Target, Oxiana weak toxin from Naja cobras: LTCLICPEKYCNKVHTCRNGEKICFKKFDQRKLLGKRYIRGCAATCPEAKPREIVECCSTDKCNH

Starting binder, a nanobody: EVQLVESGGGLVQPGGSLRLSCAASGRTSSILINGWFRQAPGKGRELVASILVSNGVTYYPDSVEGRFTISRDNAKRMVYLQMNSLRAEDTAVYYCAARVRLPDGRHEMYWGQGTQVTVSS

Predicted complex (target, then binder):
Amino acid sequence: LTCLICPEKYCNKVHTCRNGEKICFKKFDQRKLLGKRYIRGCAATCPEAKPREIVECCSTDKCNH
Amino acid sequence: EVQLVESGGGLVQPGGSLRLSCAASGRTSSILINGWFRQAPGKGRELVASILVSNGVTYYPDSVEGRFTISRDNAKRMVYLQMNSLRAEDTAVYYCAARVRLPDGRHEMYWGQGTQVTVSS
């Protein structure tokens, strides 16, 4: 599985996930609605969202655009 | 696509109140966050309220906390901004905004045309 890892809206940098990491995620903060920076990566399970955070998860290569 | 149309702006005295409305149409089920922004002359656009569609959690910057309230009416596809205790520094064009999830997972921002709010004696 490969996931996008850049913080930018349009991301072309990828990371090969480690054993046991089966999902890609993308997080962003509702306080930064214009969303210039994301937190993207690999994880074993979908990370829990903090109160003002949206987390989106997917399981195909580079799906976390 | 999402279309947003603001209404309710106008002239108000300091200490007064206004309620802004935003009518949403189109693919509104894909909206993740509704927000209100404002832009004063010579300044950048600033977030003044947001609400997560999924759980109703709101956010306000310190400059408006306790005076402004964002709310949604899902059945009517409406978003509101109640503005109380208005000050001259609240004078700006106010924009309704929506962050929408596209089919490919990317997000886009949609904006209304803006409505002028003027706080003056």

The site spans target strands carrying Lys26, Phe28, Ile54 and Glu56, a loop running from Gln30 to Tyr38, and further loop residues including Lys9 and His65. The nanobody meets it with its three variable loops, CDR1 to CDR3, and part of its framework. Residues are numbered sequentially along each chain, not by an antibody scheme, and every edit is to the binder. All structures and binding effects here are computed; none is measured.

## Trial 1: CDR1 and CDR3

Would Leu32Arg + Asp104Pro hurt how this binder sticks? Yes, it is predicted to hurt. Leu32 only grazes the target's Ile54 and Glu56, and Asp104 its His65. The variant has no reliable pose, so the cause is unclear, and the starting design remains the running best.

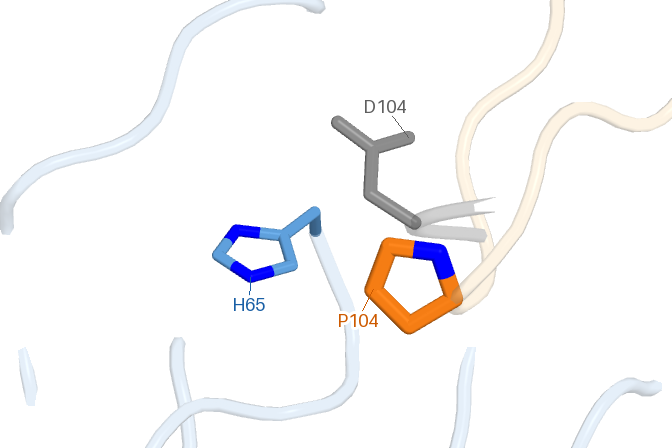
Asp104Pro near target His65, overlaid on the earlier pose, with the old side chain gray, the new one orange and the target blue. The close-ups each come from a single predicted structure, whose polar contacts are dashed; the discussion ignores those that don't recur across predictions.

## Trial 2: CDR1 and CDR3

Should Ser30Gly + Arg106Pro be avoided? Yes, predicted binding drops. Ser30 has no stable contact, while Arg106 rests against the target's His65. Glycine loosens a backbone and proline constrains it, so either could disturb its loop, but no dependable pose shows how.

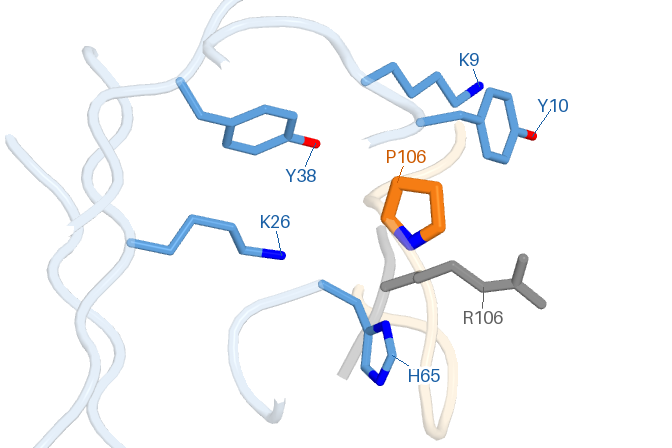
Arg106Pro with target Lys9, Tyr10, Lys26, Tyr38 and His65.

## Trial 3: CDR2

Will Ser54Arg let the binder engage the target more strongly? Yes, more strongly, by prediction. Serine makes no lasting contact, whereas arginine hydrogen-bonds to the target backbone at Lys50 and Glu53. Its length probably brings hydrogen-bond donors to carbonyls that serine cannot reach. This becomes the running best.

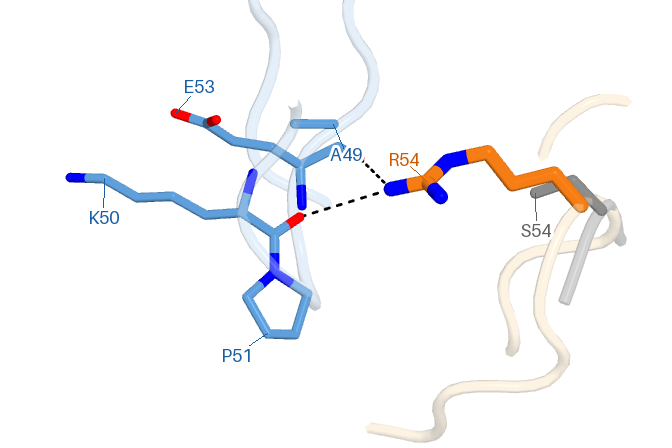
Ser54Arg with target Ala49, Lys50, Pro51 and Glu53.

## Trial 4: CDR3

Does the His107Lys variant lose affinity? Yes, a large loss is predicted. His107 hydrogen-bonds to the target's Glu56, and with lysine no credible pose emerges. A positive charge near an acid is evidently insufficient; histidine's compact polar ring may be what fits.

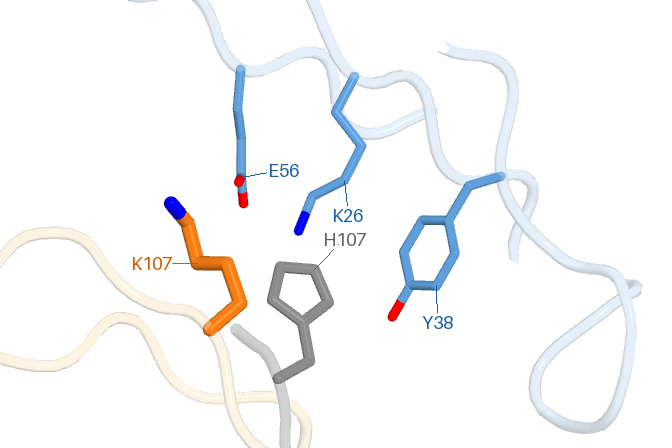
His107Lys with target Lys26, Tyr38 and Glu56.

## Trial 5: CDR2 and CDR3

Would Thr58Arg + Arg99Leu weaken the binder's hold? No, it should help, actually. Position 58 stays at the fringe of the target's Gln30. Leu99 gives up arginine's hydrogen bonds to the target's Leu33 backbone and Tyr38, but still packs against Phe28 and Leu33, a greasy patch that plausibly suits an uncharged residue. Binder His107 also gains packing with the target's Phe28 and Tyr38, and a hydrogen bond to the latter. Both edits are carried forward.

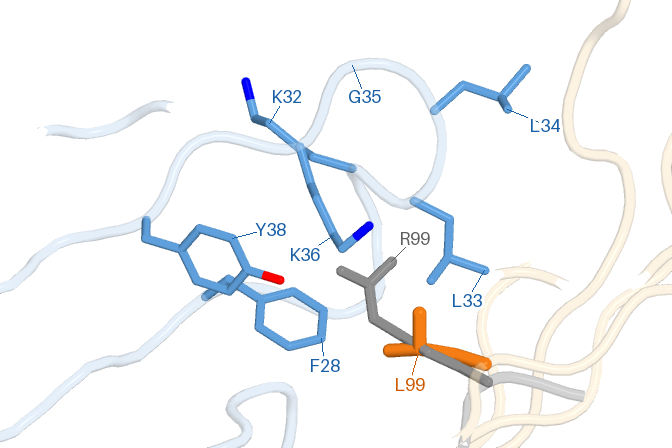
Arg99Leu with target Phe28, Leu33 and Tyr38.

## Trial 6: CDR1 and CDR2

Should Ile33Val + Arg58Thr be avoided? Not necessarily; the pair is predicted to be neutral. Ile33 touches the target's Phe28, Gln30, Leu33 and Ile54, and the shorter valine keeps only Leu33. Thr58 remains peripheral. New packing by binder Tyr59 and Leu99 may compensate. The running best is unchanged.

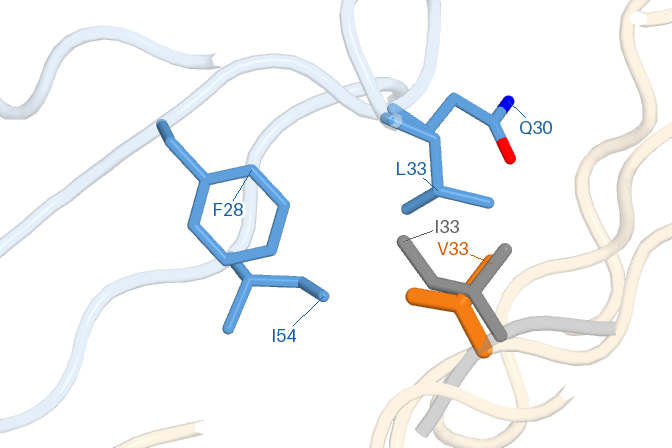
Ile33Val with target Phe28, Gln30, Leu33 and Ile54.

## Trial 7: CDR3

Will Glu108Asn strengthen the interaction? No, predicted binding is about as strong. The salt bridge to the target's Lys9 dwindles to a glancing contact, perhaps at little cost because water competes for such charges. The edit is not kept.

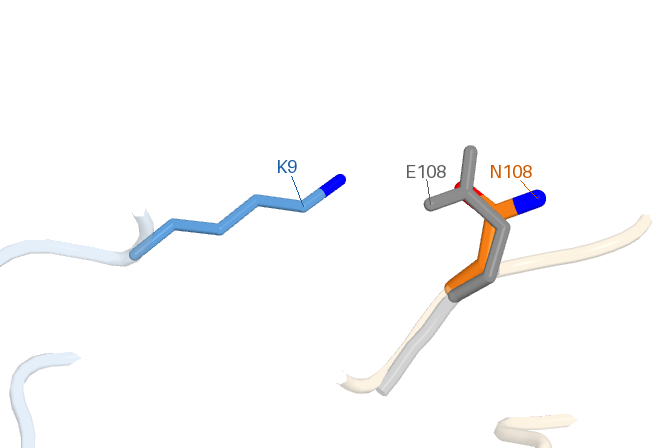
Glu108Asn with target Lys9.

## Trial 8: CDR1 and CDR3

Does the Leu32Asp + His107Phe variant lose affinity? Yes, modelled affinity falls. Asp32 still meets the target's Ile54, but puts a charge against a hydrophobic side chain. Phe107 packs against the target's Lys26, Phe28 and Glu56, yet cannot make histidine's hydrogen bonds to Tyr38 and Glu56. Either change could be responsible.

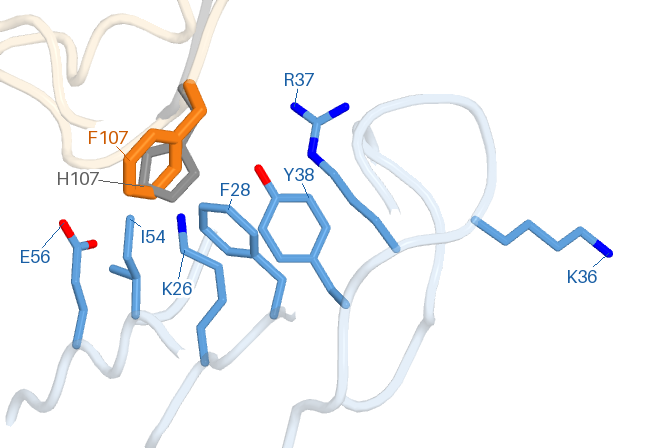
His107Phe with target Lys26, Phe28, Tyr38 and Glu56.

## Trial 9: CDR2 and CDR3

Would Ser50Phe + Met109Pro hurt binding? Yes, it is predicted to hurt badly. Phe50 trades serine's hydrogen bond to the target's Gln30 for packing against Gln30 and Arg31, and binder Val57 loses its backbone bond to Gln30. Pro109 loses methionine's faint touch on target Leu33, while neighbouring Arg106 and His107 also shed contacts. Crowding at 50 and a distorted CDR3 are both plausible.

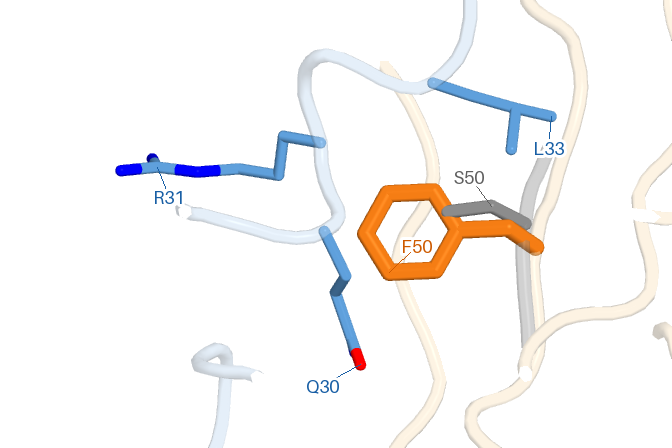
Ser50Phe with target Gln30, Arg31 and Leu33.

## Trial 10: CDR2 and CDR3

Should Asn55Ile + Met109Thr be avoided? Yes, predicted binding drops sharply. Isoleucine cannot keep Asn55's hydrogen bond to the target's Pro51 backbone. Thr109 gains one to the target's Leu33 backbone, but binder Arg54 lets go of Glu53 and His107 of Tyr38. The losses around the site seem to outweigh the local gain.

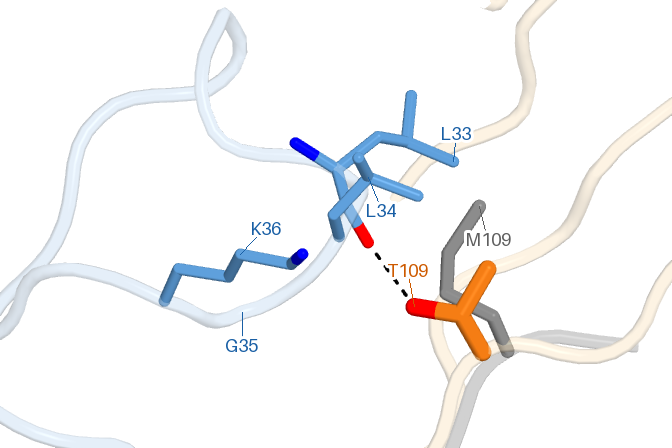
Met109Thr with target Leu33, Leu34, Gly35 and Lys36.

## Trial 11: CDR2

Will Arg58Thr alone let the binder engage more strongly? No, about as strongly, by prediction. Both residues merely brush the target's Gln30. This suggests that Arg99Leu supplies the gain in trial 5, and that Ile33Val is itself close to neutral. Arg58 stays in the running best.

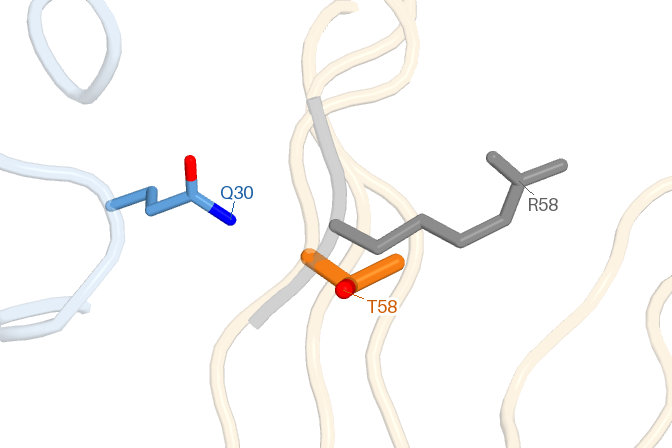
Arg58Thr with target Gln30.

## Trial 12: CDR3

Does the Leu99Tyr + Asp104Ser variant lose affinity? No, it is predicted to gain. Tyr99 gives up the target's Leu33 but keeps Phe28 and adds hydrogen bonds to Arg37 and Tyr38. A ring with a hydroxyl plausibly suits this partly greasy, partly polar surface. Ser104, like aspartate, only skims target His65, and binder Ser50 gains backbone-mediated bonds with Gln30. Neither edit is tested alone, and both enter the running best.

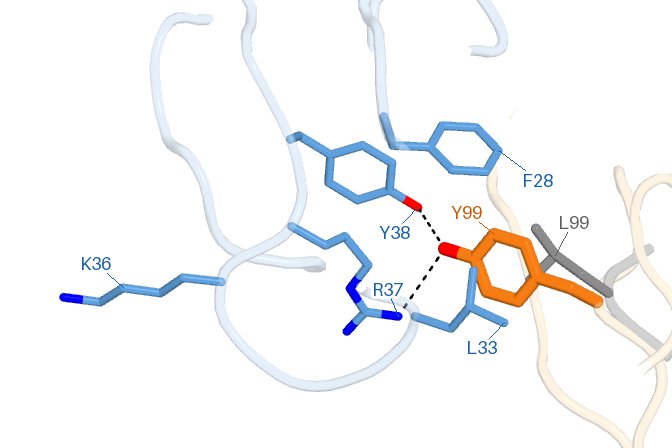
Leu99Tyr with target Phe28, Leu33, Arg37 and Tyr38.

## Trial 13: CDR2

Would Tyr59Asn loosen the binder's grip? Yes, it is expected to. Asparagine still touches the target's Gln30 and Arg31, but binder Leu47 loses Arg31 and Ser50 loses its backbone-mediated bonds with Gln30. The broad ring may hold this target loop in place for its neighbours.

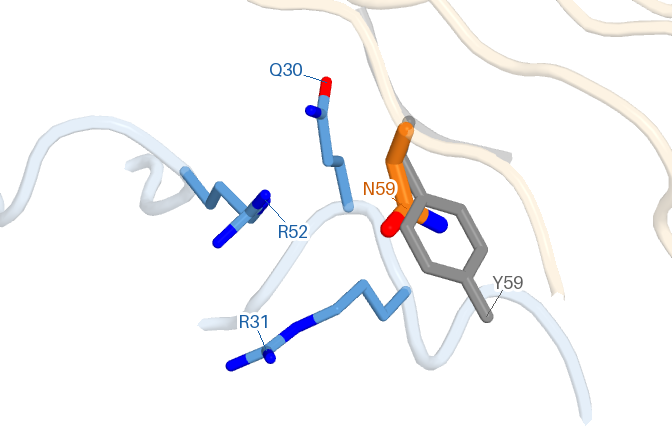
Tyr59Asn with target Gln30, Arg31 and Arg52.

## Trial 14: CDR2

Should Arg54Gln + Val57Asp be avoided? Yes, computed binding drops. Gln54 preserves the bond to the target's Glu53 backbone. Asp57 bonds to target Gln30 through its side chain in place of valine's backbone bond, and Ser50's backbone-mediated bonds there disappear. The cost may lie in that rearranged network or in the more negative CDR2.

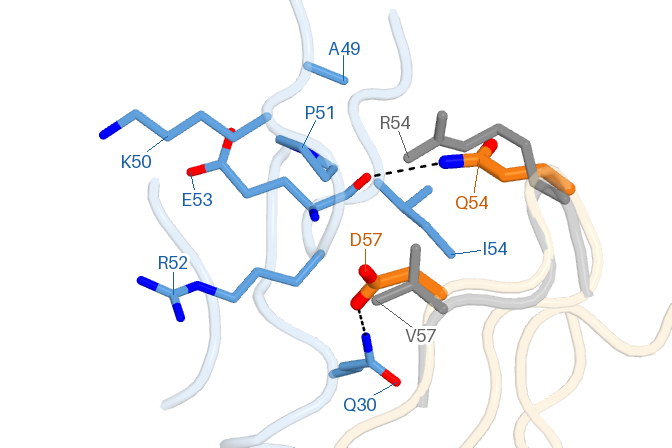
Arg54Gln + Val57Asp with target Gln30, Lys50 and Glu53.

## Trial 15: CDR1 and CDR2

Will Ile33Met + Ser50Gln let the binder engage more strongly? No, far less strongly, by prediction. Both original residues contact the target's Gln30, Ile33 by packing and Ser50 by hydrogen bonding. Longer side chains may crowd it, though without a trustworthy pose this is conjecture.

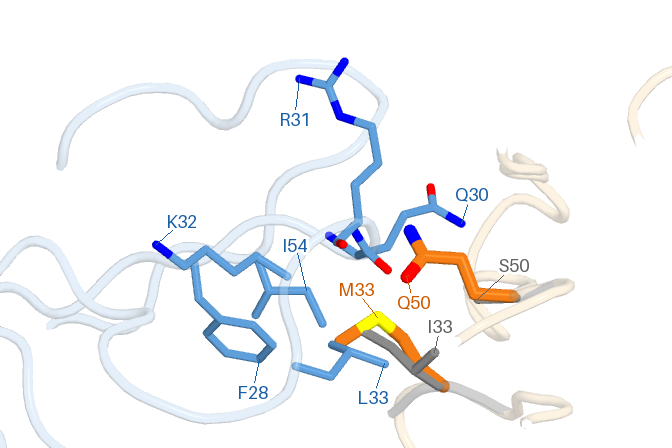
Ile33Met + Ser50Gln overlaid on the earlier pose, with target Phe28, Gln30, Leu33 and Ile54.

## Trial 16: CDR2

Does the Arg54Phe + Tyr59Met variant lose affinity? Yes, the predicted loss is large. Phe54 has no side-chain donor for the target's Glu53 backbone and makes no stable contact. Met59 packs against the target's Gln30, Arg31 and Arg52, yet Ser50 again loses a bond to the Gln30 backbone. Both edits may contribute.

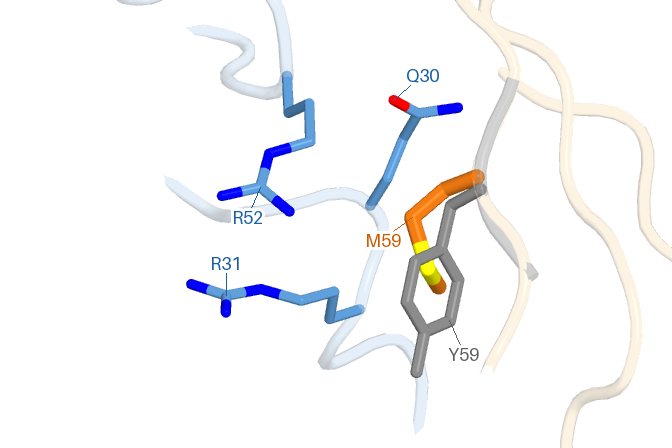
Tyr59Met with target Gln30, Arg31 and Arg52.

## Trial 17: CDR1

Would Leu32Gln hurt binding? No, the prediction shows no real effect. Glutamine keeps the packing against the target's Ile54 and adds a hydrogen bond to Glu56. Meanwhile binder His107 exchanges its bonds to Glu56 and Tyr38 for one to target Lys26, so the changes may cancel. The running best keeps Leu32.

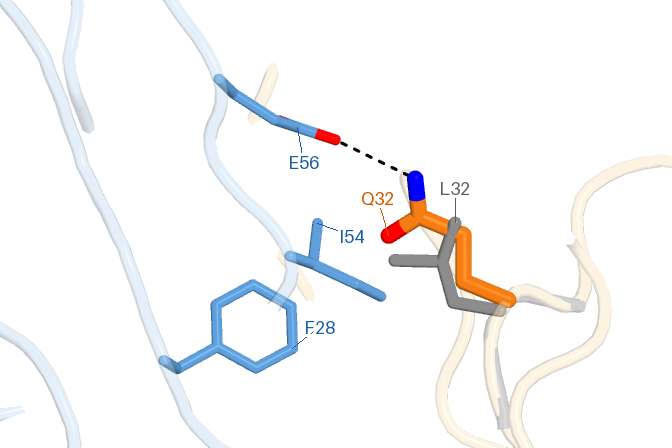
Leu32Gln with target Phe28, Ile54 and Glu56.

## Trial 18: CDR2 and CDR3

Should Asn55Asp + Arg101Ser be avoided? Yes, predicted binding falls steeply. Aspartate lacks the amide that lets Asn55 donate a hydrogen bond to the target's Pro51 backbone, and serine loses Arg101's packing and salt bridge with target Glu56. Neither replacement holds a contact, and their shares of the loss cannot be separated.

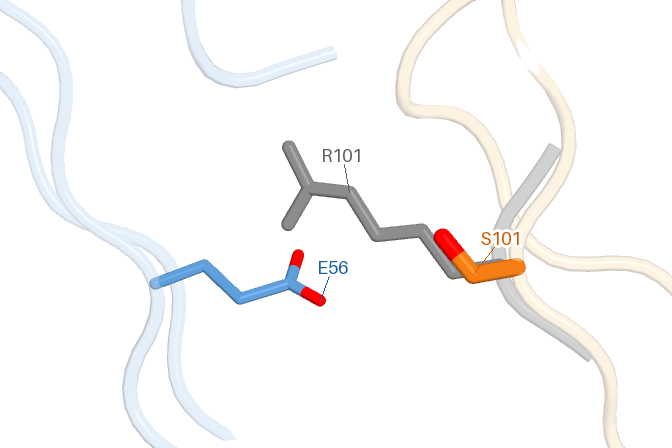
Arg101Ser with target Glu56.

## Trial 19: CDR1 and CDR3

Will Leu32Phe + His107Tyr let the binder engage more strongly? No, it is predicted to engage much less strongly. Phe32 still lies against the target's Ile54. Tyr107 keeps Phe28 and the hydrogen bond to Glu56 but loses Tyr38, and binder Leu52 loses target Gln30. The larger rings may fit poorly, though the contacts do not fully explain so large a drop.

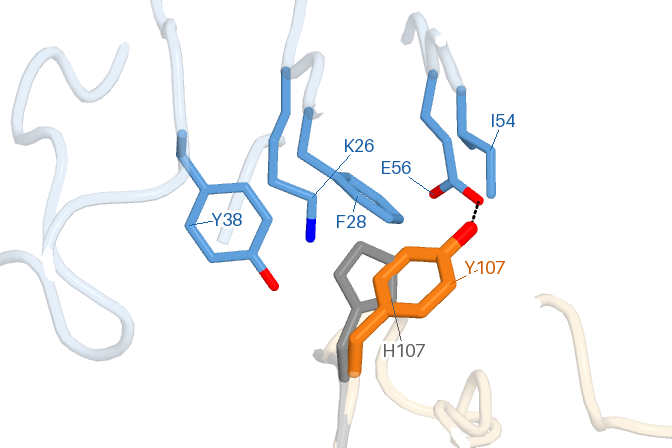
His107Tyr with target Lys26, Phe28, Tyr38 and Glu56.

## What this target wants

The best design overall comes from trial 12: EVQLVESGGGLVQPGGSLRLSCAASGRTSSILINGWFRQAPGKGRELVASILVRNGVRYYPDSVEGRFTISRDNAKRMVYLQMNSLRAEDTAVYYCAAYVRLPSGRHEMYWGQGTQVTVSS

It carries Ser54Arg + Thr58Arg + Arg99Tyr + Asp104Ser and is predicted to bind far better than the start, with moderate confidence in the modelled interface.

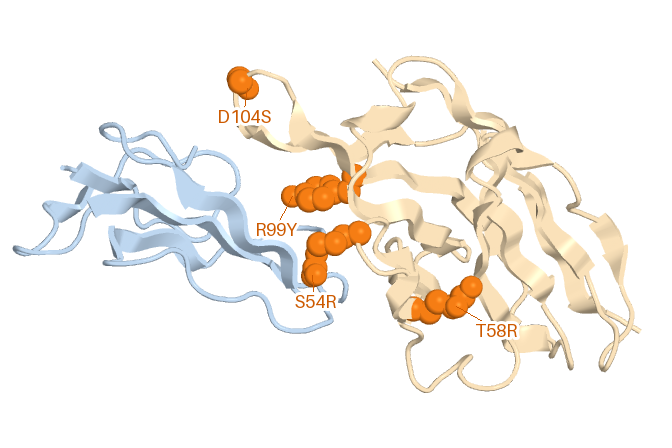
The final complex, with the target pale blue, the binder pale orange and side chains that differ from the start as orange spheres.

In CDR2, the predictions favor small, polar Ser50, Val57 and aromatic Tyr59 around the target's Gln30 and Arg31, with the donors Arg54 and Asn55 reaching its backbone at Glu53 and Pro51. In CDR3, they favor an uncharged, bulky residue at 99 against the target's Phe28, with tyrosine adding hydrogen bonds, and Arg101 and His107 facing Glu56. Binder positions 58 and 108 look tolerant, as do glutamine at 32 and valine at 33.

The predictions disfavor replacing His107 or Tyr59, each of which is costly as a single edit. On evidence from paired edits only, they also argue against enlarging Ser50, removing the donors at 54, 55 or 101, and putting proline into CDR3.